# Mutating an antibody against an alkylphosphonate uptake protein

The target was a small bacterial alkylphosphonate uptake protein. Its binding site combined strands carrying leucine, valine and tyrosine with neighboring loops, one of which ran from hydrophobic residues into a lysine and a glycine.

Target sequence: METKDCNGNILQAGDTVQPIKDLAVKGSSQVFKKGEAIKKIRLTDDPELVEIKGVYLRTEFLKKRK

Starting antibody Fv: VH: QVQLVQSGAEVKKPGASVKVSCKASGYTFKRSTMHWVRQAPGQGLEWMGYIFIRHGDTKYAQNFQDRVTMTRDTSISTAYMELSRLRSDDTAVYYCARYSAIVADLNDKVYWGQGTTVTVSS VL: DIVMSQSPSSLSASVGDRVTITCKSSQSLLDSSSGINALAWYQQKPGKSPKLLIYWASTLHSGVPDRFSGSGSGTDFTLTISSLQPEDFATYYCQQEYNGNTFGQGTKLEIK

In silico complex, binder last:
Amino acid sequence: METKDCNGNILQAGDTVQPIKDLAVKGSSQVFKKGEAIKKIRLTDDPELVEIKGVYLRTEFLKKRK
Amino acid sequence: QVQLVQSGAEVKKPGASVKVSCKASGYTFKRSTMHWVRQAPGQGLEWMGYIFIRHGDTKYAQNFQDRVTMTRDTSISTAYMELSRLRSDDTAVYYCARYSAIVADLNDKVYWGQGTTVTVSS
Amino acid sequence: DIVMSQSPSSLSASVGDRVTITCKSSQSLLDSSSGINALAWYQQKPGKSPKLLIYWASTLHSGVPDRFSGSGSGTDFTLTISSLQPEDFATYYCQQEYNGNTFGQGTKLEIK
Repeated sequence: METKDCNGNILQAGDTVQPIKDLAVKGSSQVFKKGEAIKKIRLTDDPELVEIKGVYLRTEFLKKRK
Repeated sequence: QVQLVQSGAEVKKPGASVKVSCKASGYTFKRSTMHWVRQAPGQGLEWMGYIFIRHGDTKYAQNFQDRVTMTRDTSISTAYMELSRLRSDDTAVYYCARYSAIVADLNDKVYWGQGTTVTVSS
Repeated sequence: DIVMSQSPSSLSASVGDRVTITCKSSQSLLDSSSGINALAWYQQKPGKSPKLLIYWASTLHSGVPDRFSGSGSGTDFTLTISSLQPEDFATYYCQQEYNGNTFGQGTKLEIK
């Protein structure tokens, strides 16, 4: 299955995405702000998740940039 | 269906080390952080540190920084906490606790192990 | 390192009472860019693992009754139980999640 952003656009490793809302992880202070560029994503074995620096982002909340 | 099963009770002498294990099941182990928290008899909760399971990076509380090591073995879905140079005031129940490393799932539950009693006495 | 101080250390109350527990941090827990206060509240009963009640100062964790609420920002935070139930007699801890994850010393809530 192909990994797709919230609009159905195909995501690939190395793409830049942006959150469509503020995204935070319980138990740490890490936050990805709405509209923030998140560069160099990695794909995972789950097409609904991408990874950056050990943190997993749900693609339904991400929009492909550029 | 999520379970965190910790290793059994330990009795140690001052100066020794202890390594407590926490075996995870029912979720994707790599997509989590594992926290370690202890509680001395009659005392409050004390956070020791956490490990990001995917890449193994850790953050330790300052008063454990030079004595604690947190590791994991993803092939058997198991996290470890090792505390060295034990002293009597390290006697406590040690807990592992799983947090999701998946951002934007606001319904991500925190699961706790059953606790491991470590007794340090001469 | 961030020090968390709870008040009171213990209190006695009756079923149906409204109680408040306060928590103060040695530095601000507010992430100015997100507006999130990195503060959680836990409940612990004797012989049991802790249970998360509230995270980000005021967000109720799933499955937690709505008689629990959290408030505050920056350095001062409050847990409120609006009408105590028999199952609420426990020890309560605040925990900062801003830099590391230190706990307050706990507040023991006892039946009067």

Each mutant was built on the best design so far, called the parent, and compared with it. Numbering runs sequentially along each chain. All structures and binding effects here were computed, not measured in a laboratory.

## VH V to P at position 103, VL H to E at position 61

VH V103 in CDR-H3 lay against target L23, A24 and L57 and shared a backbone hydrogen bond with Y56. VL H61 in CDR-L2 grazed target K26. Changing them to proline and glutamate appeared to improve predicted binding greatly, and this mutant became the parent.

Proline gave up the hydrogen bond but added target V25 and V55, probably fitting this hydrophobic patch more closely. VH A104 gained a backbone hydrogen bond to target R58, and VL E61 formed a salt bridge with target K26. This comparison could not divide the credit between the mutations.

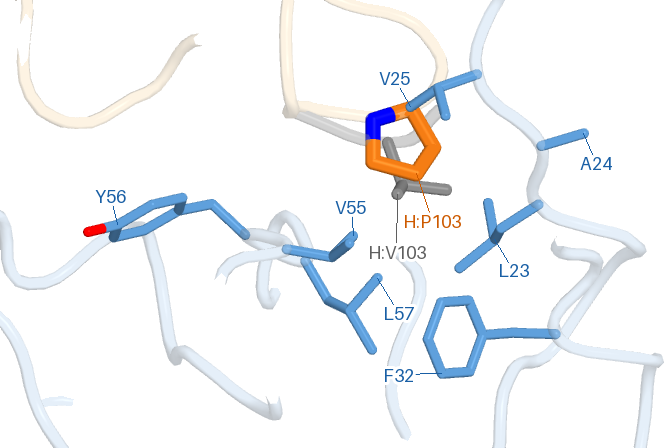
VH V to P at position 103 near target L23, V25, V55 and L57, with the old side chain gray, the new one orange and target residues blue. Only one of the repeated predictions is pictured each time, with dashes for its possible hydrogen bonds; the description keeps to bonds found in a majority of the models.

## VH I to T at position 102

Threonine replaced a CDR-H3 isoleucine that touched target L49, Y56 and R58. Predicted target engagement was reduced, so the parent stayed.

T102 kept target Y56 and R58 but lost L49. Its polar hydroxyl probably suited this largely nonpolar surface poorly.

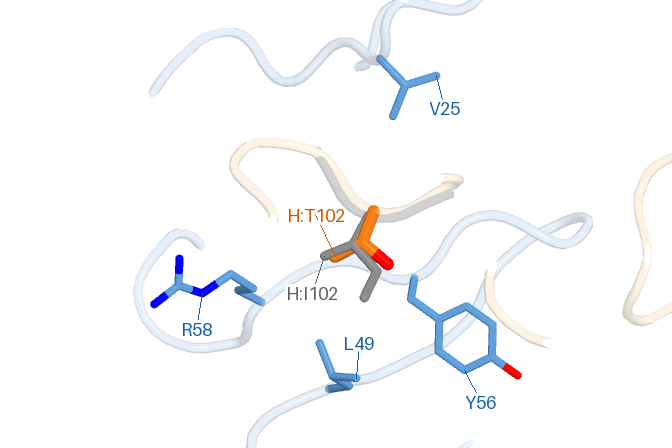
VH I to T at position 102, beside target L49, Y56 and R58.

## VH D to H at position 108, VL E to D at position 97

VH D108 in CDR-H3 held target K26 through a salt bridge and a backbone hydrogen bond, while VL E97 in CDR-L3 hydrogen-bonded to the backbone of target G27. The mutant with histidine and aspartate was predicted to bind far less favorably and was dropped.

Its pose was too uncertain to interpret. Removing one acid and shortening another may have loosened the hold on this loop.

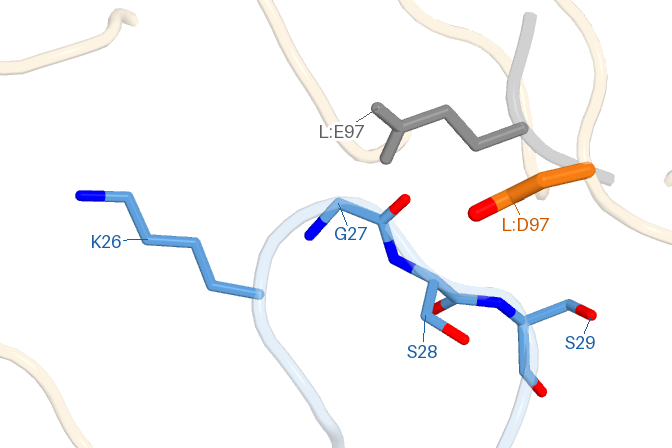
VL E to D at position 97, with target K26 through S29.

## VH P to V at position 103

This mutation restored valine where proline touched target L23, A24, V25, V55 and L57. It appeared to impair modelled binding severely, and proline was retained.

Valine regained the hydrogen bond with target Y56 but lost V55, and VH A104 lost target R58 and F61. With VL E61 unchanged, this isolated the value of proline. Its ring restricts the backbone and may have positioned the neighboring residues.

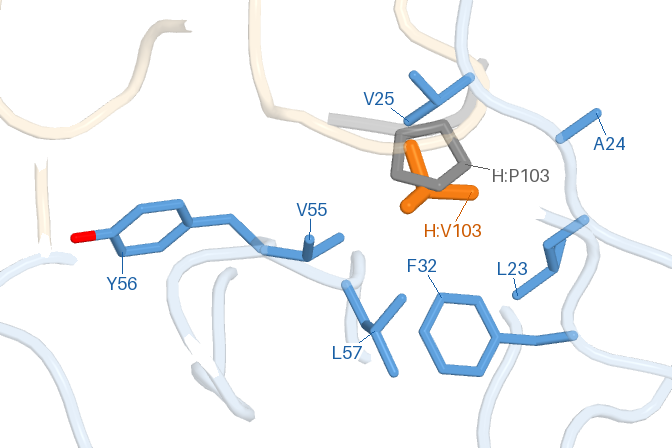
VH P to V at position 103, among target L23, V25, V55, Y56 and L57.

## VH D to I at position 108, VL Y to D at position 55

VH D108 and the framework residue VL Y55 both contacted target K26. With isoleucine and aspartate in their places, computed engagement fell far below that of the parent, which was kept.

VL D55 formed a salt bridge with target K26, while VH I108 hardly reached it. VH A101 and I102 lost their contacts with target Y56. Relocating the charge apparently could not substitute for the original arrangement.

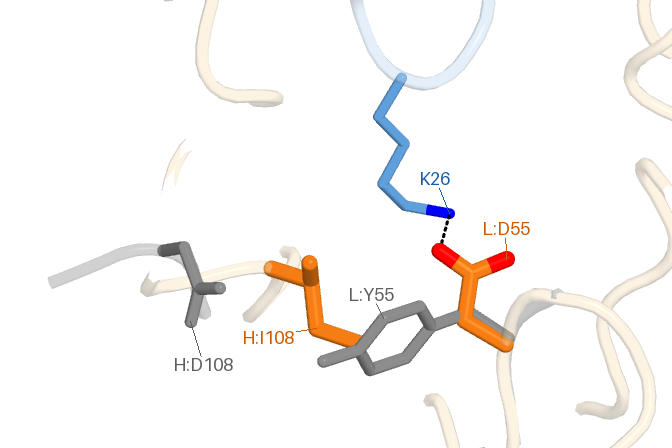
VL Y to D at position 55 and VH D to I at position 108 around target K26, with the parent overlaid on the new pose.

## VH H to T at position 55

Threonine replaced a CDR-H2 histidine that hydrogen-bonded to target E51. In simulations of the complex, this mutant was predicted to bind more favorably, and it became the parent.

T55 rested against target K53, and VH Y50 gained contact with target S28. The smaller side chain may have let CDR-H2 settle more comfortably.

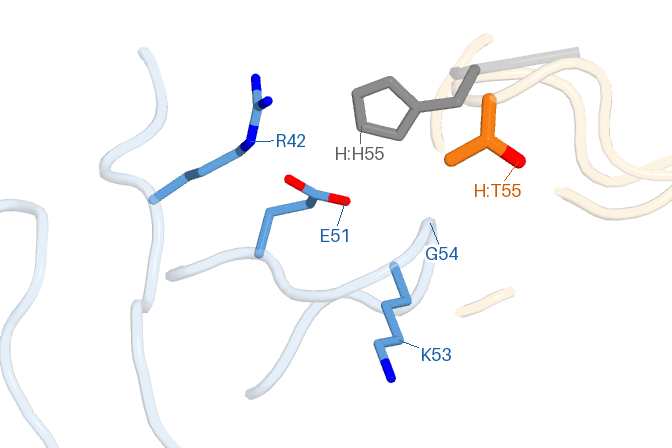
VH H to T at position 55, near target E51, K53 and G54.

## VH Y to W at position 99

VH Y99 in CDR-H3 lay against target K26 and G27. Tryptophan appeared to weaken predicted binding sharply and was not kept.

W99 touched the same residues, but VH H35 lost target G27 and VH Y50 lost target S28. The larger ring probably matched the loop's shape less well, disturbing its other contacts.

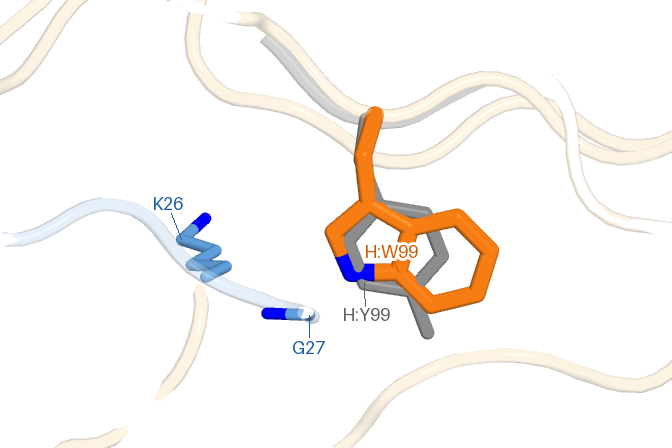
VH Y to W at position 99, beside target K26 and G27.

## VH P to A at position 103

Alanine replaced the proline nestled among target L23, A24, V25, V55 and L57. The predicted effect was reduced engagement, leaving the parent in place.

Alanine made the backbone hydrogen bond with target Y56 but packed only against L23, and VH A104 lost its bond to target R58. As with valine, the recovered bond seemed worth less than proline's shape.

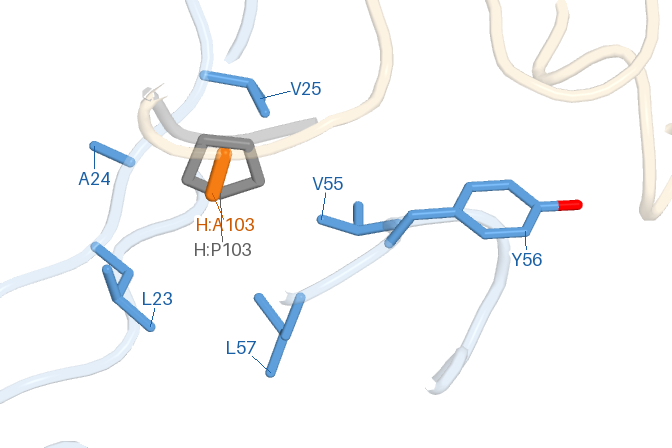
VH P to A at position 103, with target L23, V55, Y56 and L57.

## VH D to G at position 108, VL S to T at position 33

VH D108 paired with target K26, and VL S33 in CDR-L1 hydrogen-bonded to target K33. In simulations, the glycine and threonine mutant was predicted to bind much less favorably and was set aside.

G108 kept only its backbone bond to target K26, while VL T33 touched target K33 without a hydrogen bond. The missing salt bridge was a plausible cause, though neither mutation was tried alone.

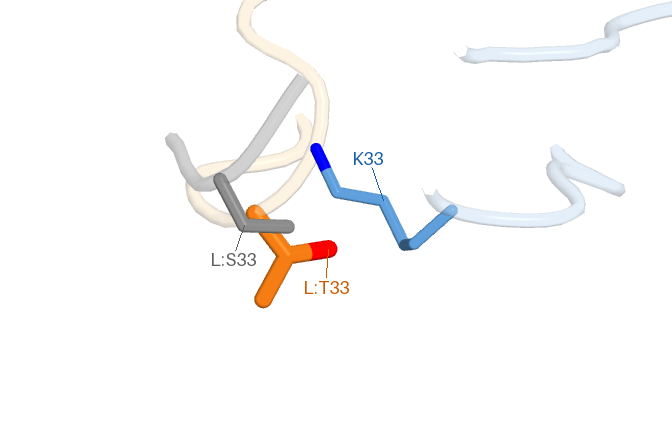
VL S to T at position 33, next to target K33.

## VH Y to R at position 99, VH S to D at position 100

In CDR-H3, Y99 contacted target K26 and G27, and S100 brushed target V25. Substituting arginine and aspartate appeared to impair computed binding greatly, so the parent stood.

No reliable pose emerged. Arginine near a lysine and aspartate near a valine could both have been unfavorable.

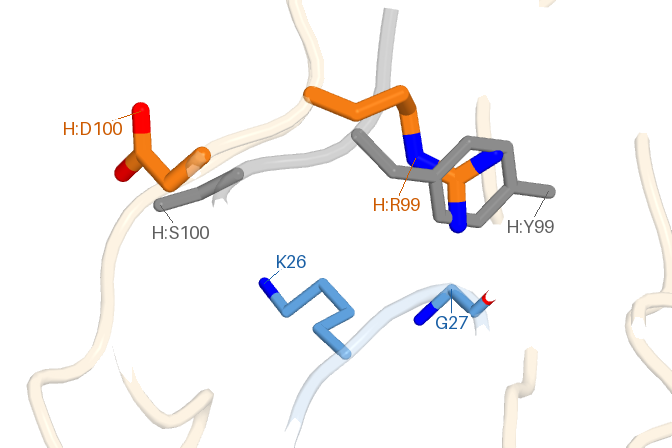
VH Y to R at position 99 and S to D at position 100, with target K26 and G27.

## VH A to D at position 101

Aspartate replaced a CDR-H3 alanine whose backbone hydrogen-bonded to that of target Y56. Predicted engagement dropped steeply, and alanine stayed.

The backbone bond survived, but the surrounding contacts shifted. VH R54 gained target Y56, while VH H35, Y50 and T55 lost target G27, S28 and K53, respectively. A larger, charged group probably could not fit without disturbing the interface.

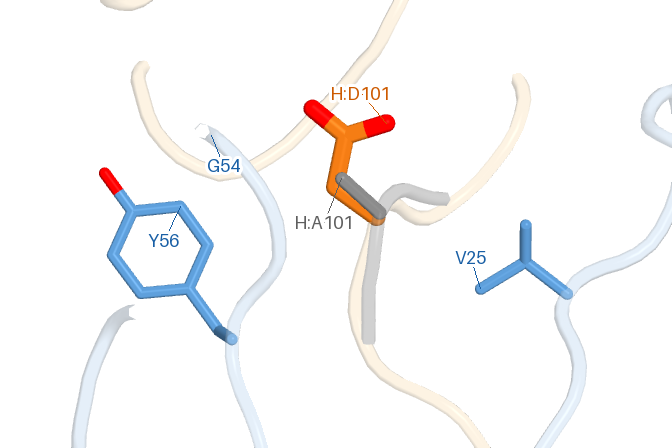
VH A to D at position 101, near target V25, G54 and Y56.

## VH F to L at position 52, VH I to V at position 102

VH F52 in CDR-H2 touched target G54, and VH I102 touched target L49, Y56 and R58. The leucine and valine mutant was computed to bind about as favorably as the parent, which was retained.

L52 still met target G54. V102 lost target L49, just as threonine had, suggesting that staying nonpolar mattered more than that contact, although the paired mutation could have masked a cost.

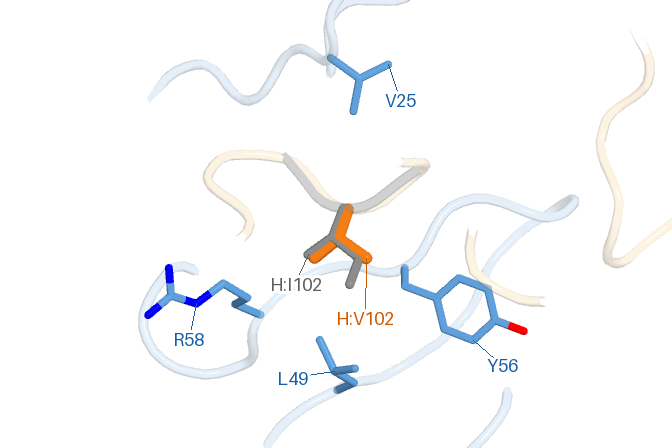
VH I to V at position 102, beside target L49, Y56 and R58.

## VH Y to H at position 99

Histidine replaced the tyrosine lying against target K26 and G27. It appeared to weaken modelled binding greatly and was discarded.

H99 only skimmed those residues, and VH H35, Y50 and T55 lost target contacts. The smaller, more polar ring probably gave the loop too little support.

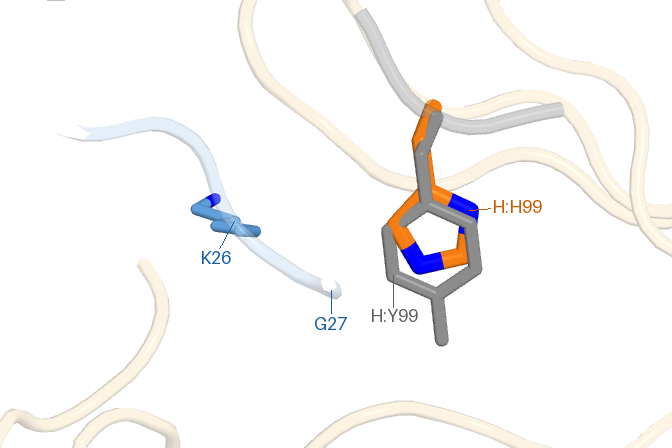
VH Y to H at position 99, with target K26 and G27.

## VH K to V at position 30, VH Y to S at position 99

VH K30 in CDR-H1 grazed target Y56, while VH Y99 met target K26 and G27. With valine and serine there, computed engagement was greatly reduced, and the parent remained.

V30 made a backbone hydrogen bond to target Y56, but S99 scarcely reached target K26. Loss of the ring was the likelier cause, given the other mutants at position 99, though valine's share was unknown.

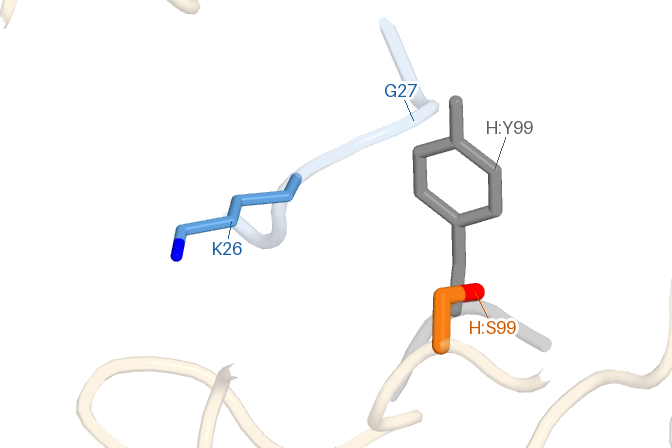
VH Y to S at position 99, near target K26 and G27.

## VL A to F at position 38

Phenylalanine replaced a CDR-L1 alanine that had no consistent target contact. In the modelled complex, the mutant was predicted to bind more favorably, and it became the parent.

F38 reached target S28 and S29. Its ring probably filled unused space beside the loop while leaving existing contacts intact.

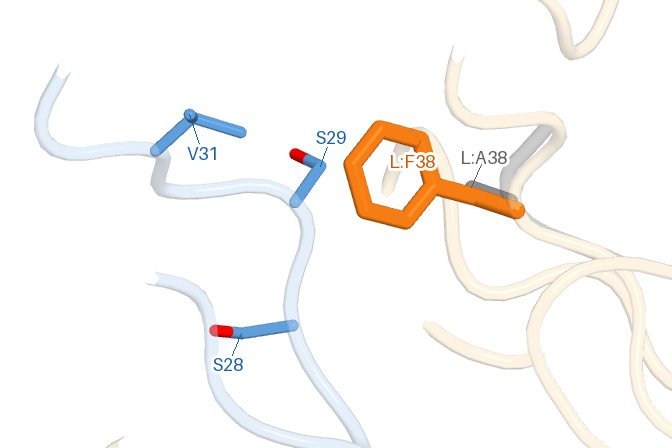
VL A to F at position 38, beside target S28, S29 and V31.

## VL E to R at position 97

VL E97 touched target G27 and hydrogen-bonded to its backbone. Arginine appeared to impair predicted binding, so glutamate stayed.

R97 bonded to the backbone of target K26 instead, and VL W56 lost target V25. A longer, positive side chain probably sat poorly beside the lysine.

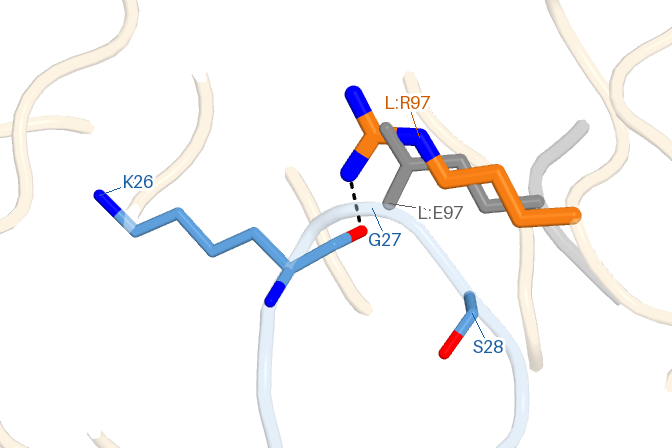
VL E to R at position 97, with target K26, G27 and S28.

## VH L to E at position 106

Glutamate replaced a CDR-H3 leucine that lightly touched target R58. Predicted engagement was comparable to that of the parent, which was kept.

E106 made no lasting target contact, suggesting a peripheral position. VL N101 lost its hydrogen bond to target G27 without an evident cost.

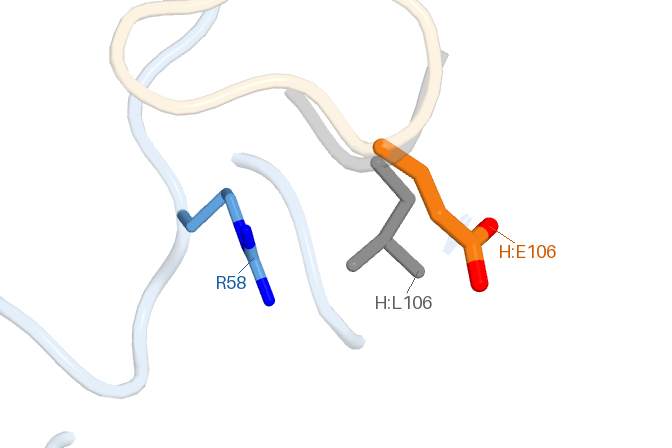
VH L to E at position 106, near target R58.

## The resulting design and what the target wants

The best design carried VH T55 and P103 with VL F38 and E61, and was predicted to bind far better than the start, with a confidently modelled interface.

Final sequence: VH: QVQLVQSGAEVKKPGASVKVSCKASGYTFKRSTMHWVRQAPGQGLEWMGYIFIRTGDTKYAQNFQDRVTMTRDTSISTAYMELSRLRSDDTAVYYCARYSAIPADLNDKVYWGQGTTVTVSS VL: DIVMSQSPSSLSASVGDRVTITCKSSQSLLDSSSGINFLAWYQQKPGKSPKLLIYWASTLESGVPDRFSGSGSGTDFTLTISSLQPEDFATYYCQQEYNGNTFGQGTKLEIK

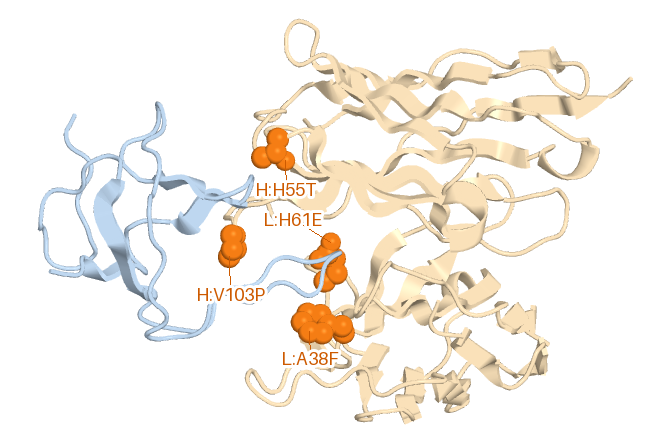
The final complex, with the target pale blue, the antibody pale orange and side chains that differ from the start as orange spheres.

On the target's hydrophobic surface, the predictions favored proline at VH 103, a nonpolar branched residue at VH 102 and a small alanine at VH 101, its backbone paired with target Y56. Nearby, they preferred threonine to histidine at VH 55.

Around target K26 through S29, they favored aromatic rings and acids: tyrosine at VH 99, phenylalanine at VL 38 and glutamate at VL 97. VH D108 and VL E61 supplied salt bridges to target K26, though neither was tested alone.

The predictions argued against replacing VH Y99 or P103, even to gain a hydrogen bond, and against aspartate at VH 101, threonine at VH 102 or arginine at VL 97. Every mutant lacking VH D108 was also predicted to bind far worse, making it a residue worth keeping.